Biochemist: This site on an alphaproteobacterial metal-binding protein mixes exposed hydrophobic side chains with charged ones. How does a 67-residue minibinder cover the former while satisfying the latter?

The target is: MTMNICICMTCAPAASVTVSKLRLMAAISAAGLTDIVSVSTTACLGACQTPSSVALQGQGRASYLFSGICFDTDIDDLIATCCTYLKAPSGWIEDARPCGRLRSCLRARIPALPEQEG

The starting binder is: SNVEDALKGVDFSNPKQKEIYDRVFEEQMERIKKHPDKKLSPAERADKYTKEFAELVQEQLKKEMGS

Computed backbone of the complex, before any changes:
Amino acid sequence: MTMNICICMTCAPAASVTVSKLRLMAAISAAGLTDIVSVSTTACLGACQTPSSVALQGQGRASYLFSGICFDTDIDDLIATCCTYLKAPSGWIEDARPCGRLRSCLRARIPALPEQEG
Amino acid sequence: SNVEDALKGVDFSNPKQKEIYDRVFEEQMERIKKHPDKKLSPAERADKYTKEFAELVQEQLKKEMGS
């Protein structure tokens, strides 16, 4: 897997979180990204005041925290953001126009760790 | 929504209901992996598979719980 989408499991009841994961996996498959993008759940990401929270991460890539994501209506923008993230060198998105509504949901952007020599 | 309404009746503290829910969830995940639906957008596919999931859960609960 090249990247992971991490869903906050404390932003909503457990059944709602599993439905959101199912929605996202179905969308990833439709976009042809099944072998590239994984989905996991995690404890609070620190933004539950504006649910739902989602993080993008990958080895050697920047990390992004979004909040206020609606899995019913933001799926297409989330997939577009994944594509933009995958194209960006080290995951650092410089042009967020393709990301649609996720551009306004951004809470944090953390650079990739420096590569370790040796 | 109809998906969330259909799933409100599931009692996750009941081990049998939880087992049924988890089993149907894993089966749906396998269908997603095996059957790319080229004619549907990502959002449309998400809607289709979550609606089907809710229906399958309710159907299986009726079969196995006798209601």

Structural biologist: We can compare mutants, each built on the working design, which changes only when a mutant outranks it. All structures and outcomes here are computed, not measured.

Biochemist: Binder F53, in helix 3, rests against target L22. Is F53N deleterious to binding?

Structural biologist: Yes, severely so in the prediction. The mutant cannot be placed reliably on the target. Losing hydrophobic cover over L22, with nothing to compensate, may be responsible.

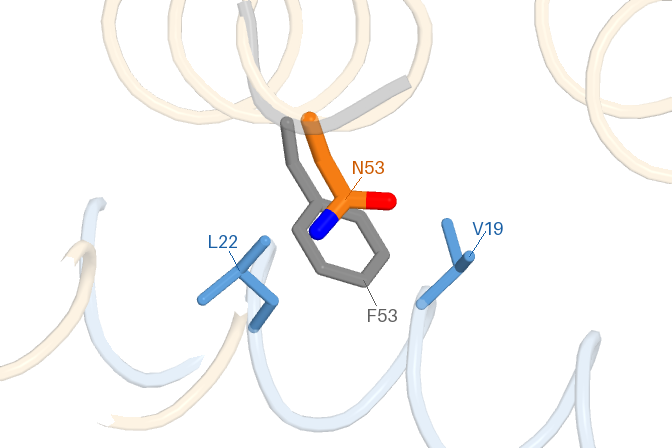
F53N overlaid on the earlier pose near target V19 and L22, with the old side chain gray, the new orange and target residues blue. Throughout, dashed lines are the polar contacts of just the one model drawn; the text goes by what most predictions agree on, which may be fewer bonds.

Biochemist: P42, in helix 3, touches target A27. Is P42F likely to strengthen binding?

Structural biologist: No, it is predicted to weaken it greatly. The ring reaches target A30, A31 and I79, but binder R45 loses target A26 and S29. The added bulk may displace its neighbours.

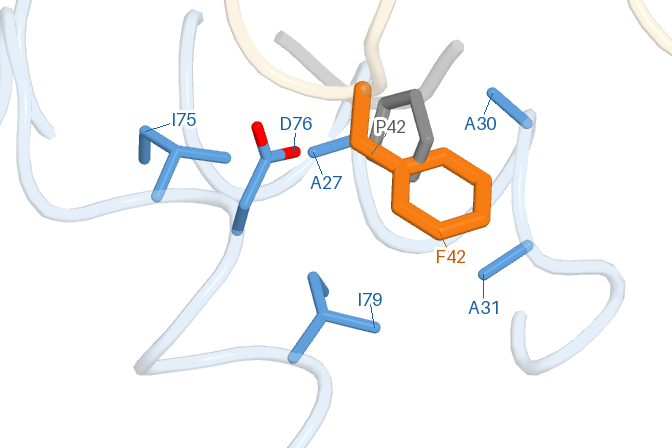
P42F with target A27, A30, A31 and I79.

Biochemist: F25, in helix 2, lies against target T18 and L22. Predict the outcome of F25A on complex formation.

Structural biologist: It is predicted to be favoured, so F25A enters the working design. Alanine only grazes those residues, but binder Y21, M29 and K33 gain contact with target A15, K21 and M25, respectively. Removing the ring probably lets the helix settle better.

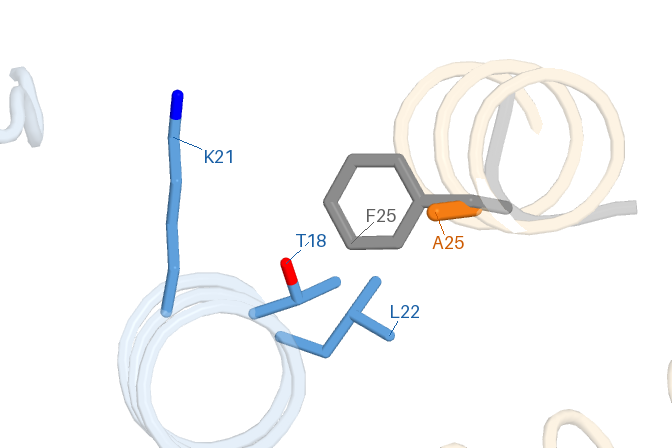
F25A with target T18, K21 and L22.

Biochemist: In helix 3, P42 now touches target A27 and I79, A43 skims target R23, I75 and D76, and D47 forms a salt bridge with R23. How do P42I, A43R and D47W together change binding?

Structural biologist: They sharply erode predicted binding. R43 pairs with target D76 and I42 adds target I75, but W47 finds no stable partner. Losing the R23 bridge may contribute, though the effects cannot be separated.

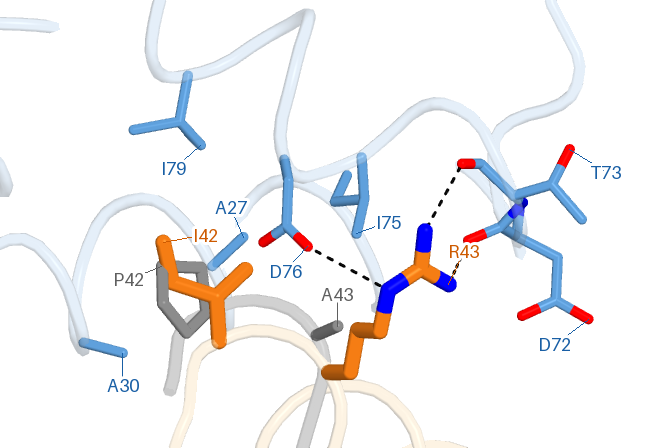
P42I and A43R with target A27, I75, D76 and I79.

Biochemist: Y21, in helix 2, touches target A15 and T18 and hydrogen-bonds to the A15 backbone. Pick the word for Y21F binding: stronger or weaker?

Structural biologist: Stronger, as modelled, and Y21F is carried forward. The ring keeps both contacts, and binder F53 gains target T18. Perhaps the hydroxyl's bond did not repay the cost of shedding water.

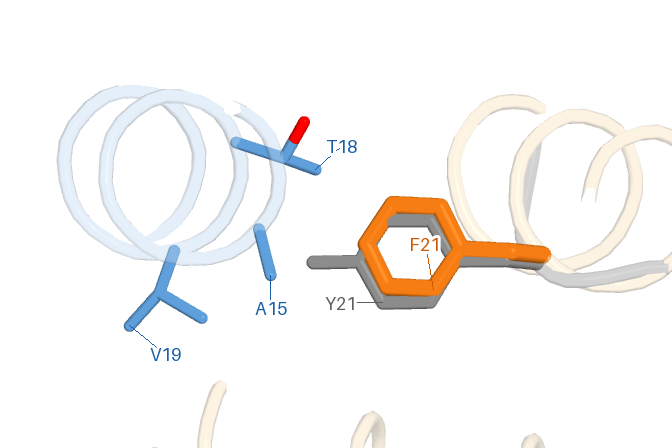
Y21F with target A15, T18 and V19.

Biochemist: F21 meets target A15 and T18, K33 in helix 2 meets target M25, and F53 covers target T18, V19 and L22. Hypothetically, would F21L, K33L and F53Y make binding worse or better?

Structural biologist: Far worse, by prediction, with no dependable binding geometry. Removing one ring or burying a hydroxyl on the other could spoil the fit, but no single mutation can be blamed.

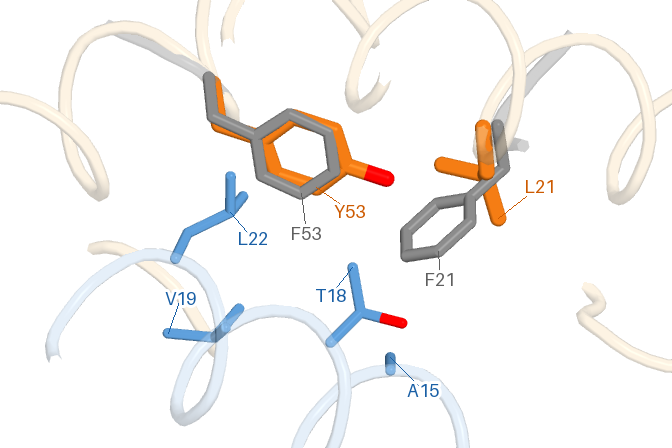
F53Y and F21L overlaid on the earlier pose near target A15, T18, V19 and L22.

Biochemist: Y49, in helix 3, leans on target A26. Is Y49E deleterious?

Structural biologist: No, it is predicted to be neutral, so tyrosine stays. Glutamate still touches A26, presumably through its methylene groups, suggesting that this contact needs no ring.

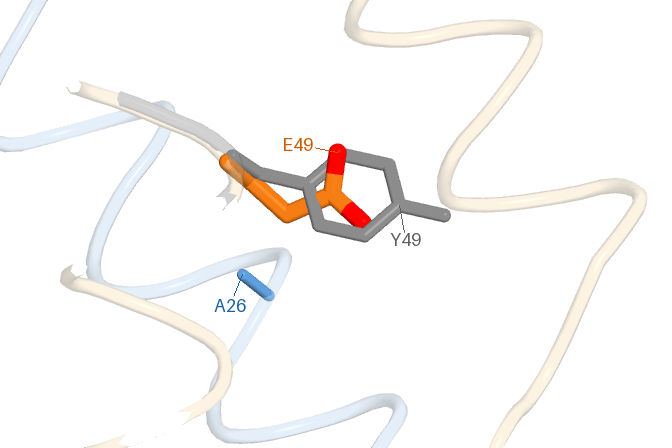
Y49E with target A26.

Biochemist: Back to F53, over target T18, V19 and L22. Is F53I likely to strengthen binding?

Structural biologist: No, expect much weaker binding. The mutant's placement becomes uncertain. Isoleucine is hydrophobic but shorter and branched, so hydrophobicity alone apparently cannot replace the ring in these surroundings.

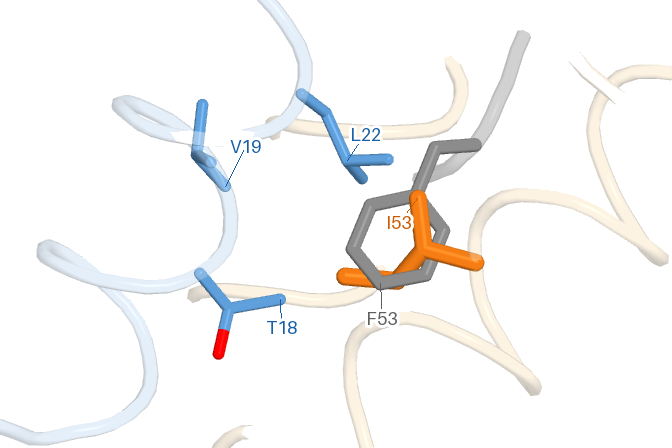
F53I with target T18, V19 and L22.

Biochemist: Predict the outcome of F53R, facing that same patch.

Structural biologist: Complex formation is predicted to be strongly disfavoured, and no trustworthy arrangement emerges. Arginine has reach, but its charge is probably costly to bury against target V19 and L22.

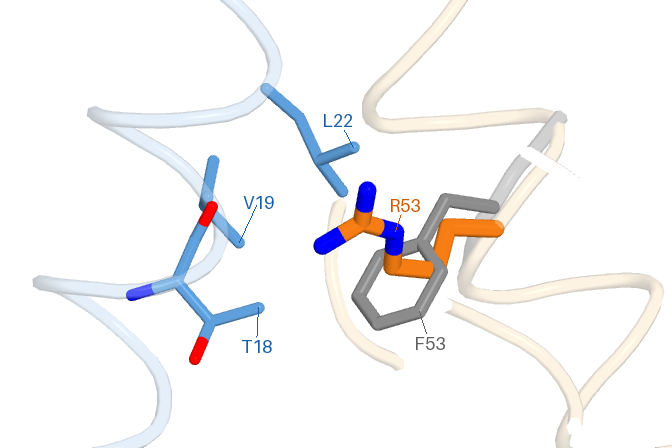
F53R overlaid on the earlier pose near target T18, V19 and L22.

Biochemist: Terminal S1 brushes target D72, loop residue F12 touches target A15, and A25 grazes target T18 and L22. Explain briefly how S1N, F12Y and A25L change binding.

Structural biologist: They erode computed binding badly. N1 has no lasting contact and Y12 keeps A15. L25 presses against T18 and L22, while binder F21 loses A15 and binder M29 loses target K21 and L22. Bulk at 25 may again hinder its neighbours, though it is not isolated here.

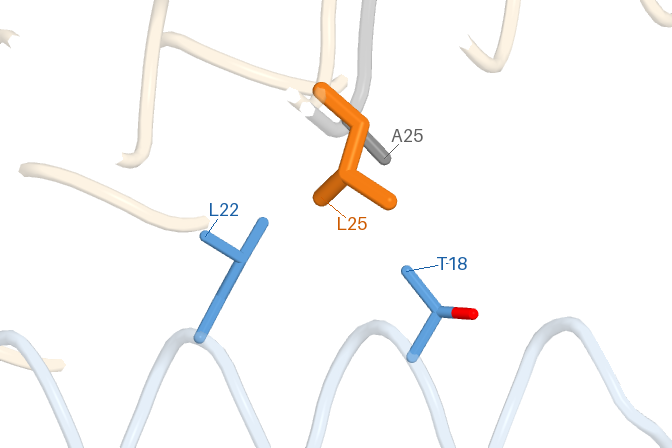
A25L with target T18 and L22.

Biochemist: In helix 2, Q28 touches target L22, and M29 spans target K21, L22 and M25. Binder loop residue H35 has no regular partner. With Q28F, M29A and H35K, is binding stronger or weaker?

Structural biologist: Much weaker, in the prediction. Neither F28 nor K35 engages the target steadily, and A29 retains only M25. Uncovering L22 is a plausible cause.

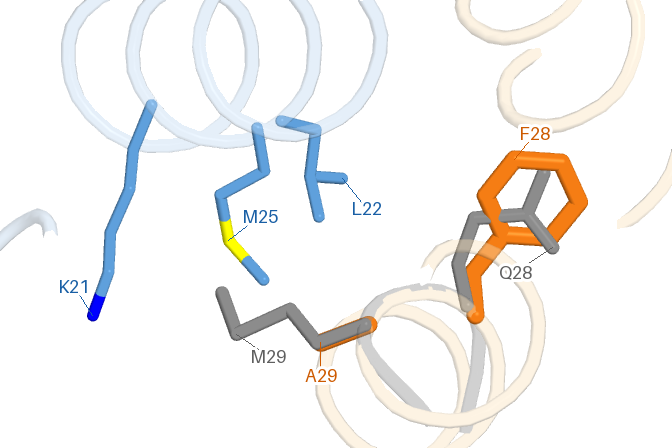
M29A and Q28F with target K21, L22 and M25.

Biochemist: I32, in helix 2, sits against target M25 and A26, with a backbone hydrogen bond to target S29. Would I32E make binding worse or better?

Structural biologist: Far worse, as modelled, leaving no well-defined complex. The likely problem is forcing a carboxylate onto a nonpolar surface.

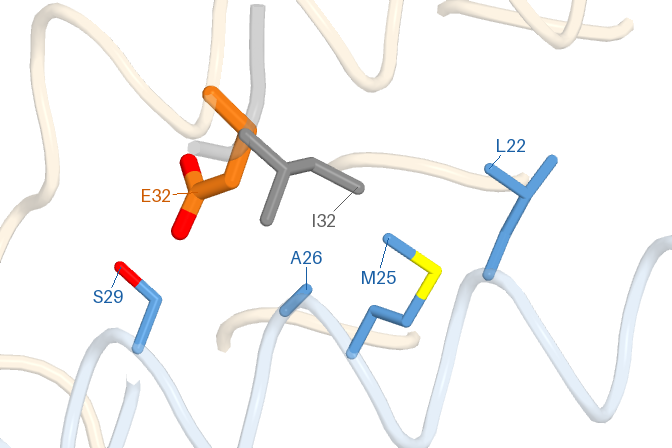
I32E overlaid on the earlier pose near target L22, M25, A26 and S29.

Biochemist: A43 skims target R23, I75 and D76, Y49 touches target A26, and F53 covers target T18, V19 and L22. Is combining A43S, Y49V and F53T deleterious?

Structural biologist: No, it is predicted to be advantageous, and all three join the working design. S43 hydrogen-bonds to D76 and contacts I75, V49 reaches both L22 and A26, and T53 keeps L22. Binder S1 and N2 also gain hydrogen bonds to target D72. Shared cover of L22 and new polar bonds may offset the lost ring, but the credit belongs to the combination.

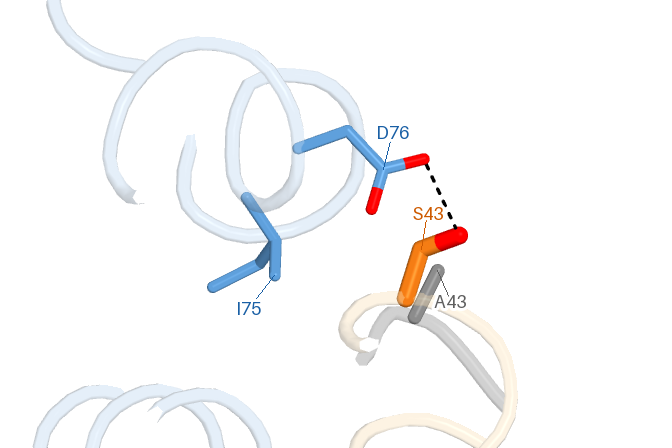
A43S with target I75 and D76.

Biochemist: M29 spans target K21, L22 and M25; I32 meets target L22, A26 and S29; A46, in helix 3, meets target R23 and I75. Are M29F, I32M and A46I likely to strengthen binding?

Structural biologist: No, they are expected to weaken it. The binder sits differently, with F29 across target L22, M25, A26 and S29, M32 on target A30, and I46 on target A27. The reshaped face may no longer fit the earlier orientation.

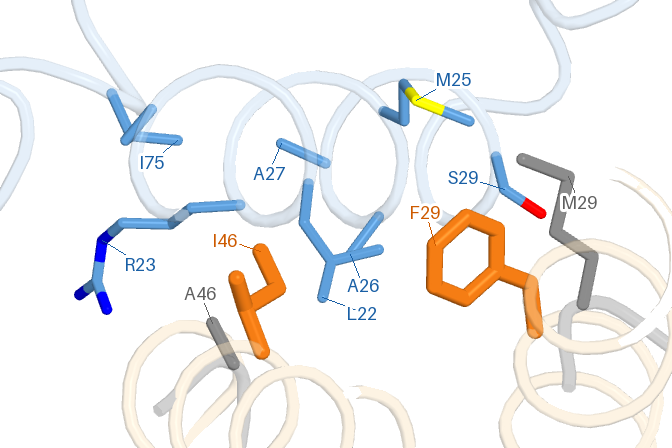
M29F and A46I near target L22, R23, M25 and A27, with the old binder overlaid on the new pose.

Biochemist: D47 pairs with target R23. Predict the outcome of D47E.

Structural biologist: It is predicted to leave complex formation about the same, so aspartate stays. The salt bridge survives, although backbone hydrogen bonds to target R23 and S29 disappear. Charge seems to matter more than length.

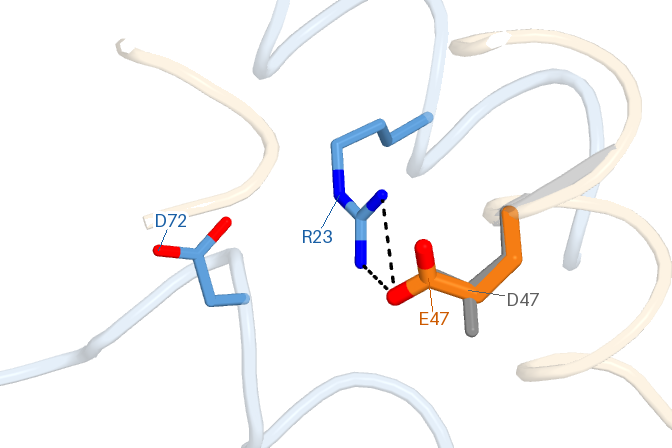
D47E with target R23 and D72.

Biochemist: S1 hydrogen-bonds to target D72, L7 in helix 1 touches target A15 and S16, and loop residue D37 brushes target S29 and A30. How do S1A, L7V and D37L change binding?

Structural biologist: They erode predicted binding. A1 releases D72, V7 keeps only A15, and L37 remains peripheral. Both the missing hydroxyl and the shorter reach at 7 could contribute.

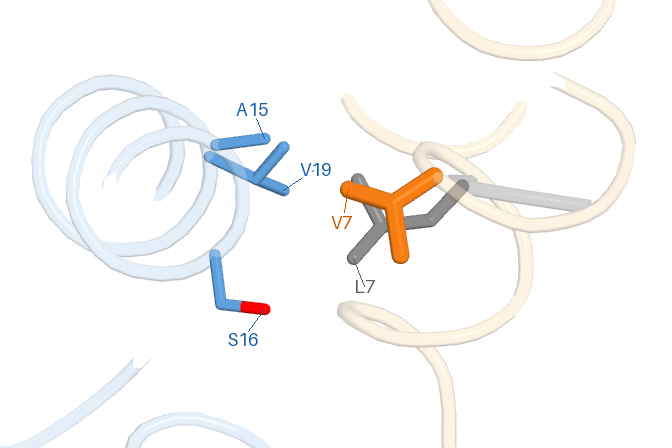
L7V with target A15, S16 and V19.

Biochemist: Loop residue P36 scarcely reaches target S29. Is P36T binding stronger or weaker?

Structural biologist: Neither; it is predicted to be about equal, and proline stays. Threonine hydrogen-bonds to the S29 backbone, while binder A46 loses its backbone bond to target R23. The changes may cancel.

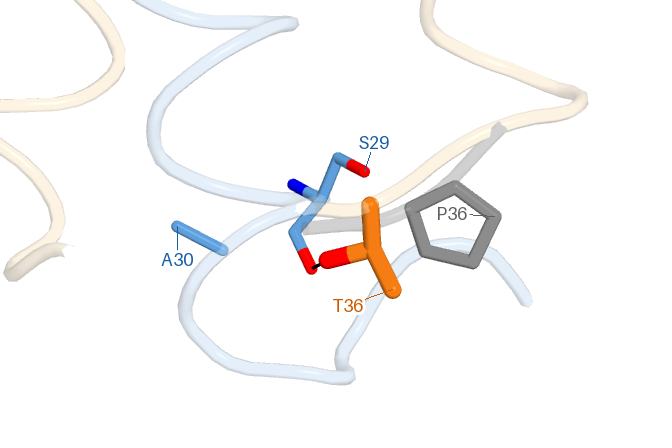
P36T with target S29 and A30.

Biochemist: Which design ranks highest overall?

Structural biologist: The one carrying Y21F, F25A, A43S, Y49V and F53T. It ranks far above the start, with a confidently predicted interface.

Its sequence is: SNVEDALKGVDFSNPKQKEIFDRVAEEQMERIKKHPDKKLSPSERADKVTKETAELVQEQLKKEMGS

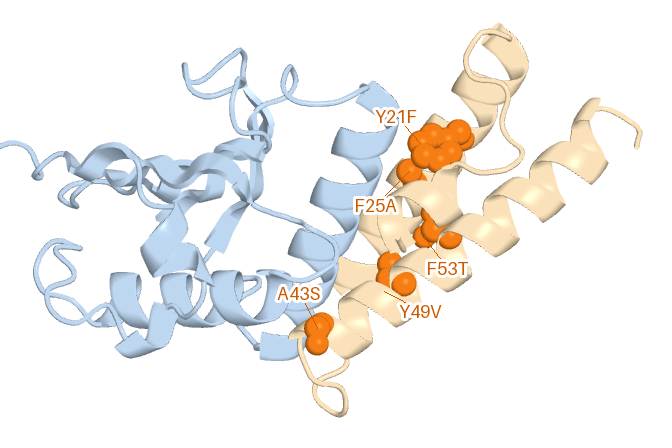
The final complex, with the target pale blue, the binder pale orange and side chains that differ from the start as orange spheres.

Biochemist: So what does this target want from a binder?

Structural biologist: The predictions favour fitted, largely nonpolar cover along the target helix from A15 to A30. Binder F21 covers one end, M29, I32, V49 and T53 gather around target L22, and a small residue at 25 seems to give them room. They also favour polar partners for the target's charges: a carboxylate at 47 for R23 and, on evidence from combined mutations, serines at 43 and 1 for D76 and D72.

They disfavour bulk at binder positions 25 and 42, a carboxylate at 32 and arginine at 53. Context matters at 53: every lone replacement of phenylalanine tried fares badly, yet threonine is favoured as part of a set with S43 and V49.